The target was a response regulatory domain-containing protein from Novosphingobium.

Target sequence: MGQSCCPNDGCRVLVLDDEPLILLDLEFAVEDAGCVPLTALELAEALAIAESEHIVAAILDVSLAHGQTCAPVAKALAERGVPYVLHTGDLDRMDEAVRKLGGVLVPKPTPAAVVVSRALEGVTLRQGA

Starting binder: DSEERREIFTEFVERIVRARKRGKREYREAAKPLAAFFMENEEDGGFSDQEVAIMERIIERIERN

A model of the two together, with the target as the first chain:
Amino acid sequence: MGQSCCPNDGCRVLVLDDEPLILLDLEFAVEDAGCVPLTALELAEALAIAESEHIVAAILDVSLAHGQTCAPVAKALAERGVPYVLHTGDLDRMDEAVRKLGGVLVPKPTPAAVVVSRALEGVTLRQGA
Amino acid sequence: DSEERREIFTEFVERIVRARKRGKREYREAAKPLAAFFMENEEDGGFSDQEVAIMERIIERIERN
């Protein structure tokens, strides 16, 4: 029910960012929230996690290396009903495919604890009575 | 030079991120060299406030565990 992410079960949260410092900052924030971070530095890792692991929420960097975006991961999560945050530094120039992903938009820079809180709000709303 | 140090720092952090996936022991092993590098270079390294904060968190977690 509307408590924090599974306090005694270690709910898993996917975090995707190709900048290692941002990823680690978010990883620590997920741990501080009582959850288990599953981190990825690249799209393929994140997609594998999204397809193989039970996760309750995700924080997705929108623009990744080599012109890639988080879109494949967001689609996989949406198909499974997993809420996610789109963590982006360029809200004004997101292409239409990314805009159609849904999810909560959180701009960079935003404190990591706030980003995680936004992601976990999606879990609460889905569980909400 | 400060740009080169930031690249080295980023490589260390990437190693930490990957080591954490393998387990807590490997995290501690990866984090020690990064913490030492950071302390030797913190005034000269051109580290952002976010980078400094992350390093302080890493050091704190090594000592706590």

All structures and effects described here were computed, and none was measured.

In the first step, the p.Glu14Ile+p.Glu51Gln variant was predicted to bind about as strongly as the starting design, which remained the current lead. On the binder's first helix, Ile14 touched target Pro20 and Leu41 just as the glutamate had. On its third helix, Gln51 only grazed target Leu21, while Ile54 picked up target Phe28. Neither glutamate had formed a salt bridge with the target, which may be why both were dispensable.

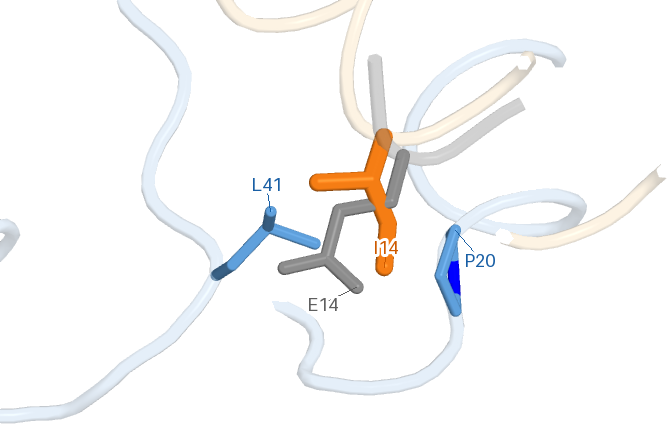
Binder p.Glu14Ile near target Pro20 and Leu41, with the old side chain gray, the new one orange and target residues blue. Only one of the repeated predictions is pictured each time, with dashes for its possible hydrogen bonds; a bond that most other predictions lack is treated as absent in the text.

With p.Arg57Met+p.Arg61Met, predicted binding was far worse, and the binder could not be placed reliably. In the third helix, binder Arg61 had lain against target Phe28 and formed salt bridges with Glu31 and Asp32, while Arg57 had brushed Asp25. Removing both positive charges opposite this acidic patch was a plausible cause.

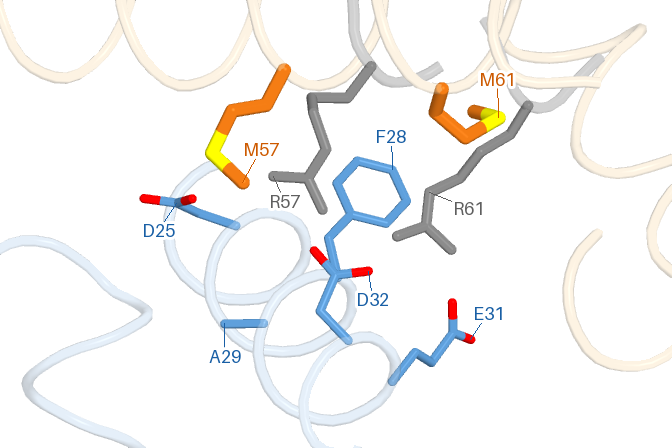
Binder p.Arg57Met+p.Arg61Met near target Asp25, Phe28, Glu31 and Asp32.

Introducing p.Glu14Ile+p.Arg20Lys tightened modelled binding, making this variant the current lead. Binder Lys20 kept the arginine's contact with target Phe28 and its salt bridges to Glu27 and Glu31. Binder Ile14 touched only target Pro20, and Ile54 gained Phe28. These modest shifts did not clearly explain the gain. In this lead, binder Arg57 also bridged to target Asp25 and Asp32 and rested on Phe28.

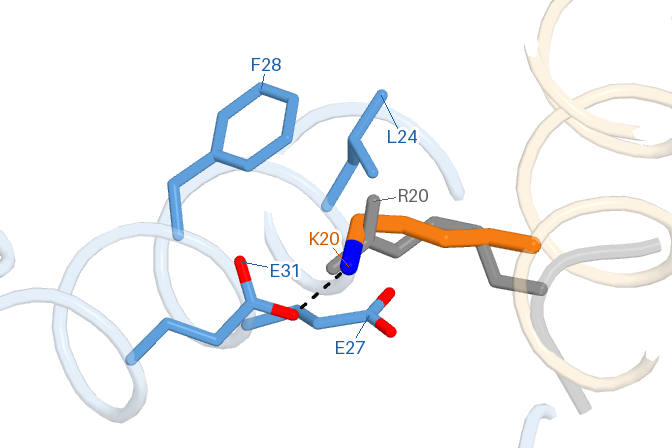
Binder p.Arg20Lys near target Glu27, Phe28 and Glu31.

With p.Val13Tyr+p.Ile54Phe, the modelled binder appeared to hold the target far less tightly, and no dependable complex emerged. Binder Val13 had nestled among target Pro20, Leu21 and Leu24, and Ile54 against Leu21, Asp25 and Phe28. Aromatic rings were probably too bulky for one or both of these snug sites.

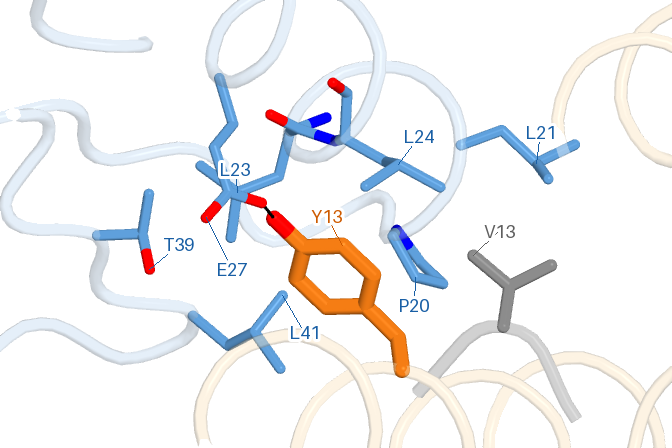
Binder p.Val13Tyr near target Pro20, Leu21 and Leu24.

The p.Glu51Ser+p.Arg57His pair was predicted to be detrimental. Binder Ser51 grazed target Leu21, as the glutamate had. His57 still met target Phe28 but lost both salt bridges, and binder Ile54 slipped off Phe28. Histidine, short and mostly uncharged, seemed a poor partner for the two aspartates.

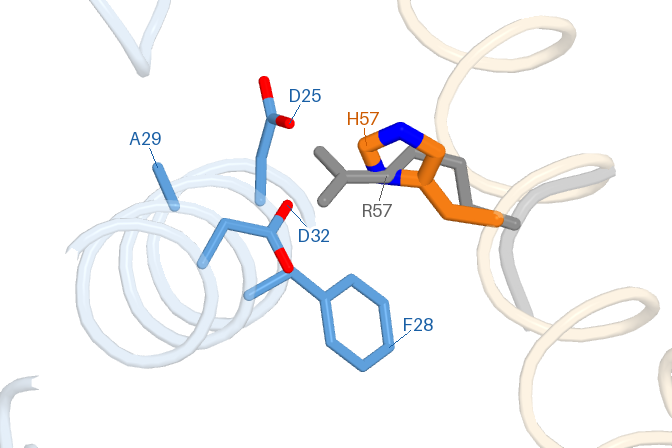
Binder p.Arg57His near target Asp25, Phe28 and Asp32.

The p.Ile14Asn+p.Arg57Lys variant seemed, in the prediction, to bind less strongly than the current lead. Binder Asn14 still touched target Pro20, though with a polar side chain. Lys57 retained target Asp25 and Phe28 but not Asp32. Arginine's broad charged tip may span two carboxylates better than lysine's amine, although the asparagine could also have contributed.

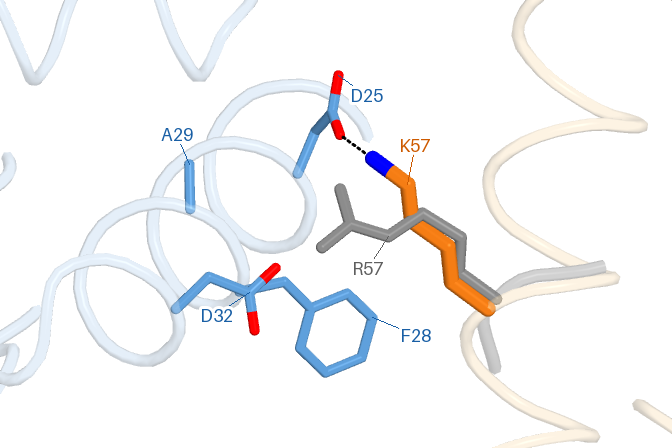
Binder p.Arg57Lys near target Asp25, Phe28 and Asp32.

For p.Ile54Arg+p.Arg57Ser, the computed result was worse binding. Binder Arg54 kept only target Leu21 from the isoleucine's contacts, and Ser57 made no lasting contact. Binder Tyr27, on the second helix, settled against target Phe28, but moving the positive charge one helical turn did not restore the salt bridges.

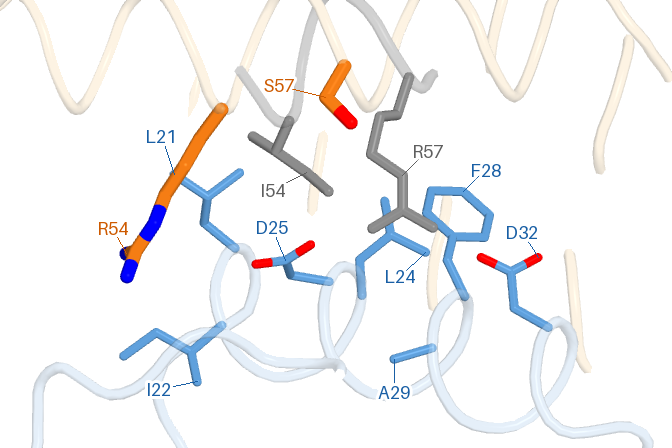
Binder p.Ile54Arg+p.Arg57Ser near target Leu21, Asp25, Phe28 and Asp32.

Built into the current lead, p.Ser2Ala+p.Val13Thr loosened predicted binding. Binder position 2 made no sustained target contact either way. Thr13 kept target Pro20 and Leu21 but lost Leu24, and binder Ile54 lost Phe28. Threonine swaps one of valine's methyl groups for a hydroxyl, which may have thinned the nonpolar contact in this design.

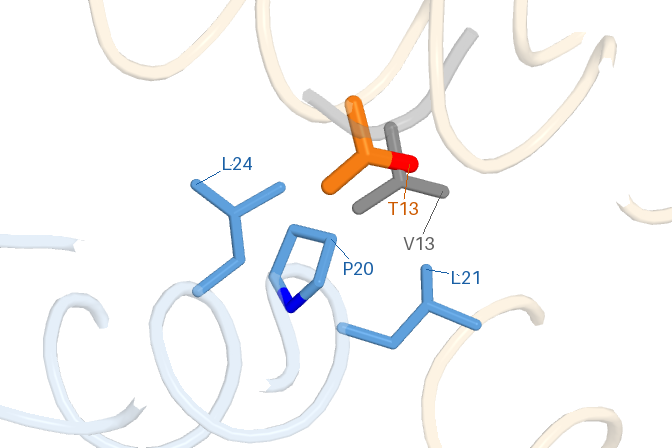
Binder p.Val13Thr near target Pro20, Leu21 and Leu24.

With p.Phe9His+p.Arg57Trp, the binder was expected to bind far less tightly, and its position on the target became uncertain. Binder Phe9, in the first helix, had covered target Leu21. The pair made that contact residue more polar and put a large neutral ring in place of Arg57, so either replacement could have done the damage.

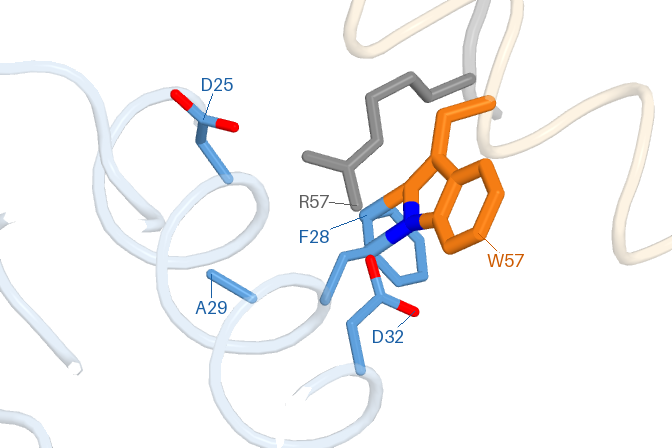
Binder p.Arg57Trp near target Asp25, Phe28 and Asp32.

The p.Glu51Arg+p.Arg57Met pair was predicted to harm binding. Binder Arg51 made fuller contact with target Leu21, and Met57 stayed against Phe28. However, both salt bridges from position 57 disappeared, as did binder Ile54's contact with Phe28. Methionine apparently mimicked arginine's greasy stem without supplying the charge this site favored.

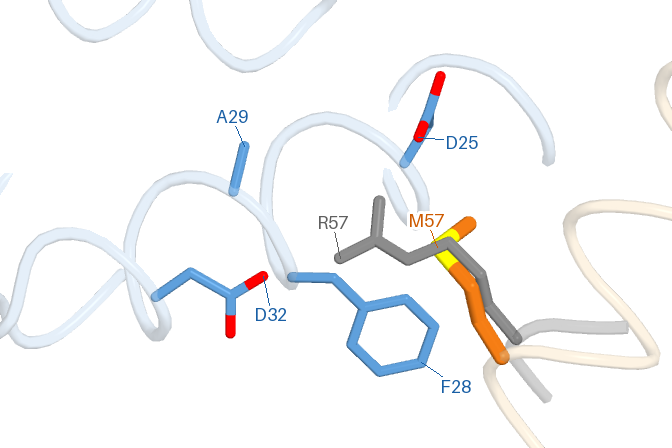
Binder p.Arg57Met near target Asp25, Phe28 and Asp32.

The p.Arg57Gln+p.Arg61Tyr variant was modelled as binding less strongly than the current lead. Binder Gln57 touched only target Phe28, and Tyr61 found no stable partner. Neutral polar groups seemingly could not replace the arginines' pairing with target Asp25, Glu31 and Asp32.

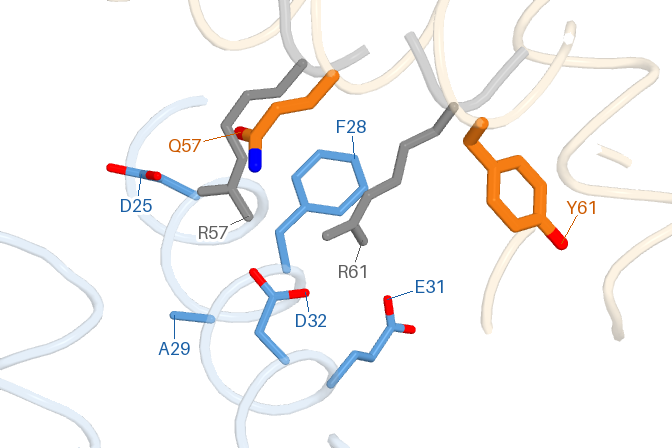
Binder p.Arg57Gln+p.Arg61Tyr near target Asp25, Phe28, Glu31 and Asp32.

For p.Tyr27Gly+p.Ile58Phe, predicted binding was again worse. Binder Gly27 gave up the tyrosine's light touch on target Phe28, while Phe58 kept the isoleucine's partners, Leu24 and Phe28. Binder Met55 gained target Leu21, but Ile54 and Arg57 lost Phe28, and Lys21 lost its packing against Thr39. The larger ring may have crowded its neighbors, or glycine may have loosened the second helix.

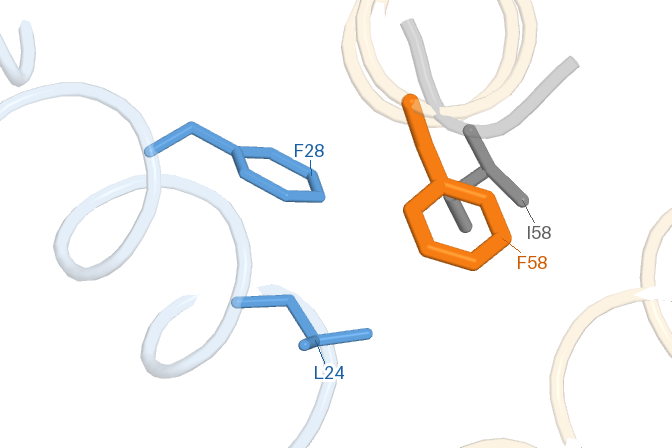
Binder p.Ile58Phe near target Leu24 and Phe28.

Adding p.Lys24Pro+p.Glu51Gln tightened computed binding, and both replacements entered the current lead. Binder position 24, in the second helix, had no persistent target contact before or after, and Gln51 skimmed target Leu21 just as the glutamate had. The contacts did not explain the improvement. Proline might have stiffened the backbone, or losing a negative charge might have suited the acidic target.

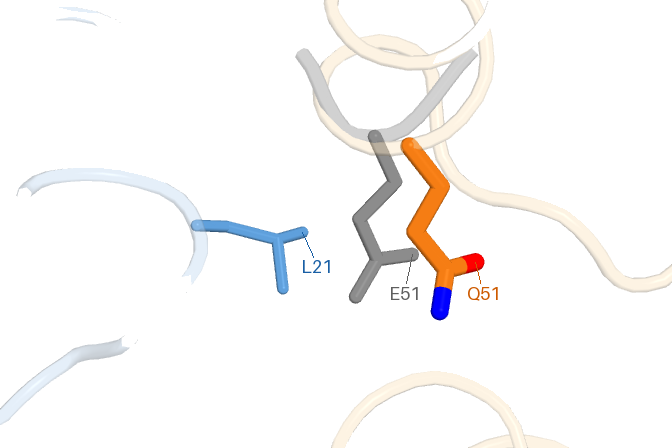
Binder p.Glu51Gln near target Leu21.

With p.Lys20Ala+p.Gln51Tyr, the binder appeared to bind far less tightly in the model. Binder Ala20 just reached target Glu27, giving up Phe28 and the salt bridges to Glu27 and Glu31. Nearby, binder Ile16 and Val17 lost target Leu24, and Lys21 lost its packing against Thr39. New contacts from Tyr51 to target Leu21 and from Val17 to Leu41 did not compensate. The long, charged lysine had probably helped seat the first helix.

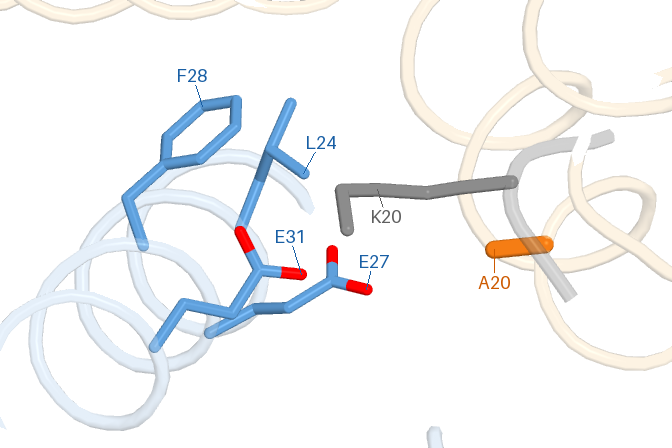
Binder p.Lys20Ala near target Glu27, Phe28 and Glu31.

The p.Ile16Val+p.Val17Leu pair was predicted to be beneficial and was carried into the current lead. In the binder's first helix, Val16 kept target Leu24, while Leu17 reached Pro20, Leu23, Leu24 and Leu41, where valine had met only Leu24. Binder Lys20 gained target Leu24, Tyr27 gained Phe28 and Met55 gained Leu21. Fuller hydrophobic coverage apparently outweighed the loss of binder Lys20's salt bridge to target Glu27 and of the packing of Lys21 against Thr39 and Ile54 against Leu24.

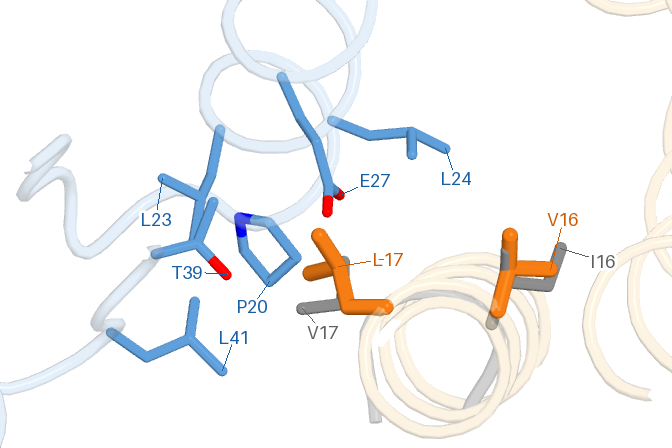
Binder p.Ile16Val+p.Val17Leu near target Pro20, Leu23, Leu24 and Leu41.

The p.Val16Leu+p.Leu17Ile variant was predicted to bind less strongly than the current lead. Binder Leu16 scarcely met target Leu24, and Ile17 missed Leu41. Binder Lys20 traded target Leu24 for the Glu27 salt bridge, Ile54 traded Leu21 for Leu24, Gln50 picked up Leu21, and Tyr27 lost Phe28. Since these side chains were all hydrophobic, shape was the likely issue: isoleucine branches nearer the backbone than leucine and may have fitted position 17 less well.

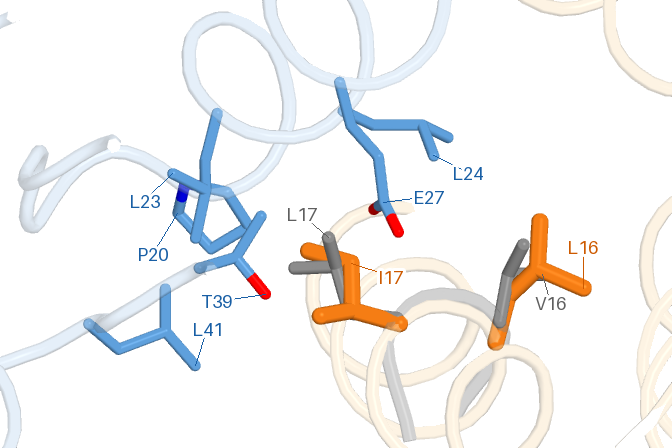
Binder p.Val16Leu+p.Leu17Ile near target Pro20, Leu23, Leu24 and Leu41.

For p.Met55Tyr+p.Ile58Tyr, the prediction was far worse binding, with no trustworthy arrangement of the two proteins. Binder Met55 had rested on target Leu21, and Ile58 on Leu24 and Phe28. Two bulky rings bearing hydroxyl groups probably overfilled this nonpolar stretch.

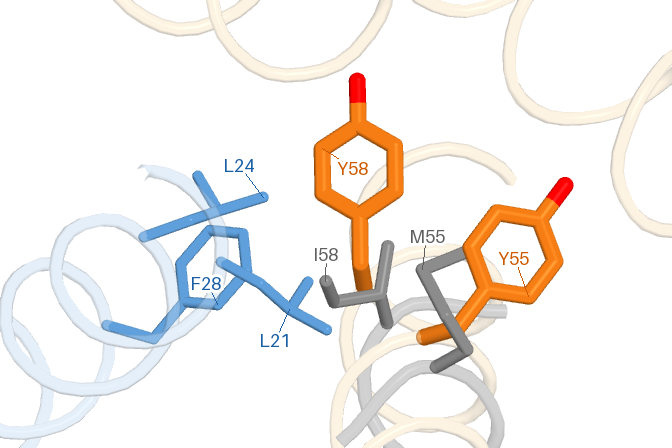
Binder p.Met55Tyr+p.Ile58Tyr near target Leu21, Leu24 and Phe28.

Placed in the current lead, p.Val13Thr+p.Gly45Ala roughly preserved predicted binding and was not kept. Binder Thr13 again held target Pro20 and Leu21 without Leu24, and position 45, in the second helix, made no regular target contact. Threonine had earlier been part of a weaker variant, so its effect seemed to depend on context. Binder Leu17 may have cushioned the loss, or the helix-favoring alanine may have offset it.

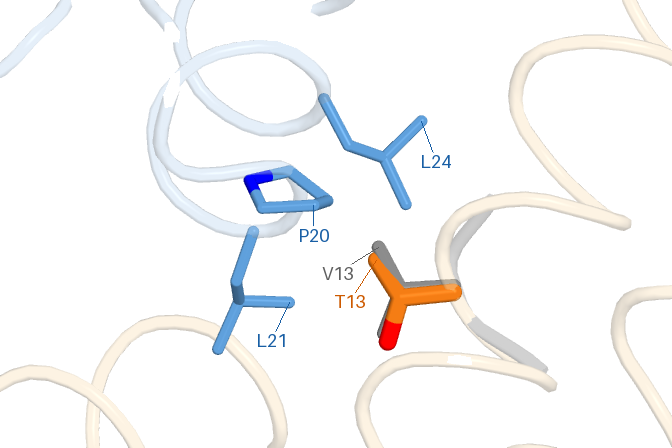
Binder p.Val13Thr near target Pro20, Leu21 and Leu24.

The best design overall carried p.Glu14Ile+p.Ile16Val+p.Val17Leu+p.Arg20Lys+p.Lys24Pro+p.Glu51Gln. It was predicted to bind far better than the start, with a confidently modelled interface.

Final binder: DSEERREIFTEFVIRVLRAKKRGPREYREAAKPLAAFFMENEEDGGFSDQQVAIMERIIERIERN

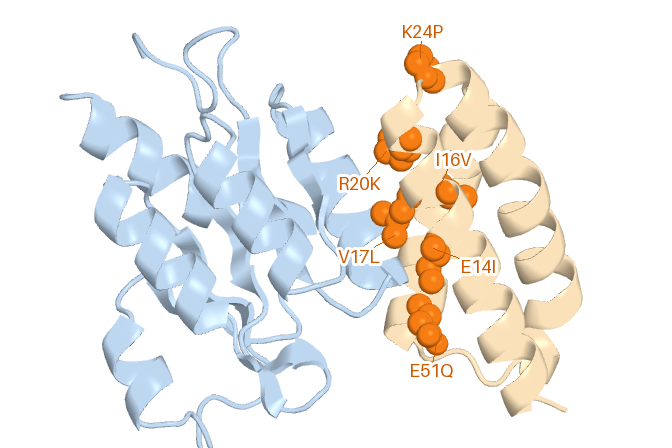
The whole final complex, with the target pale blue, the binder pale orange and side chains that differ from the start as orange spheres.

Against this target, the predictions favored close-fitting hydrophobic side chains over its Pro20, Leu21, Leu23, Leu24, Phe28 and Leu41. The binder supplied these mainly through Phe9, Val13, Ile14, Val16 and Leu17 on its first helix and Ile54, Met55 and Ile58 on its third, with valine at 16 and leucine at 17 the best pairing tried.

They also favored long, positively charged side chains facing the target's acidic residues. In the final model, binder Lys20 paired with target Glu31, Arg57 with Asp25 and Arg61 with Asp32, while binder Lys21 hydrogen-bonded to the backbone of target Thr39.

The predictions argued against aromatic rings at binder positions 13, 54, 55 and 58, against removing the charge at 20 or 61, and against every alternative to Arg57 that was tried, including lysine. Because replacements always came in pairs, these preferences were inferred from patterns, and none was isolated to a single residue.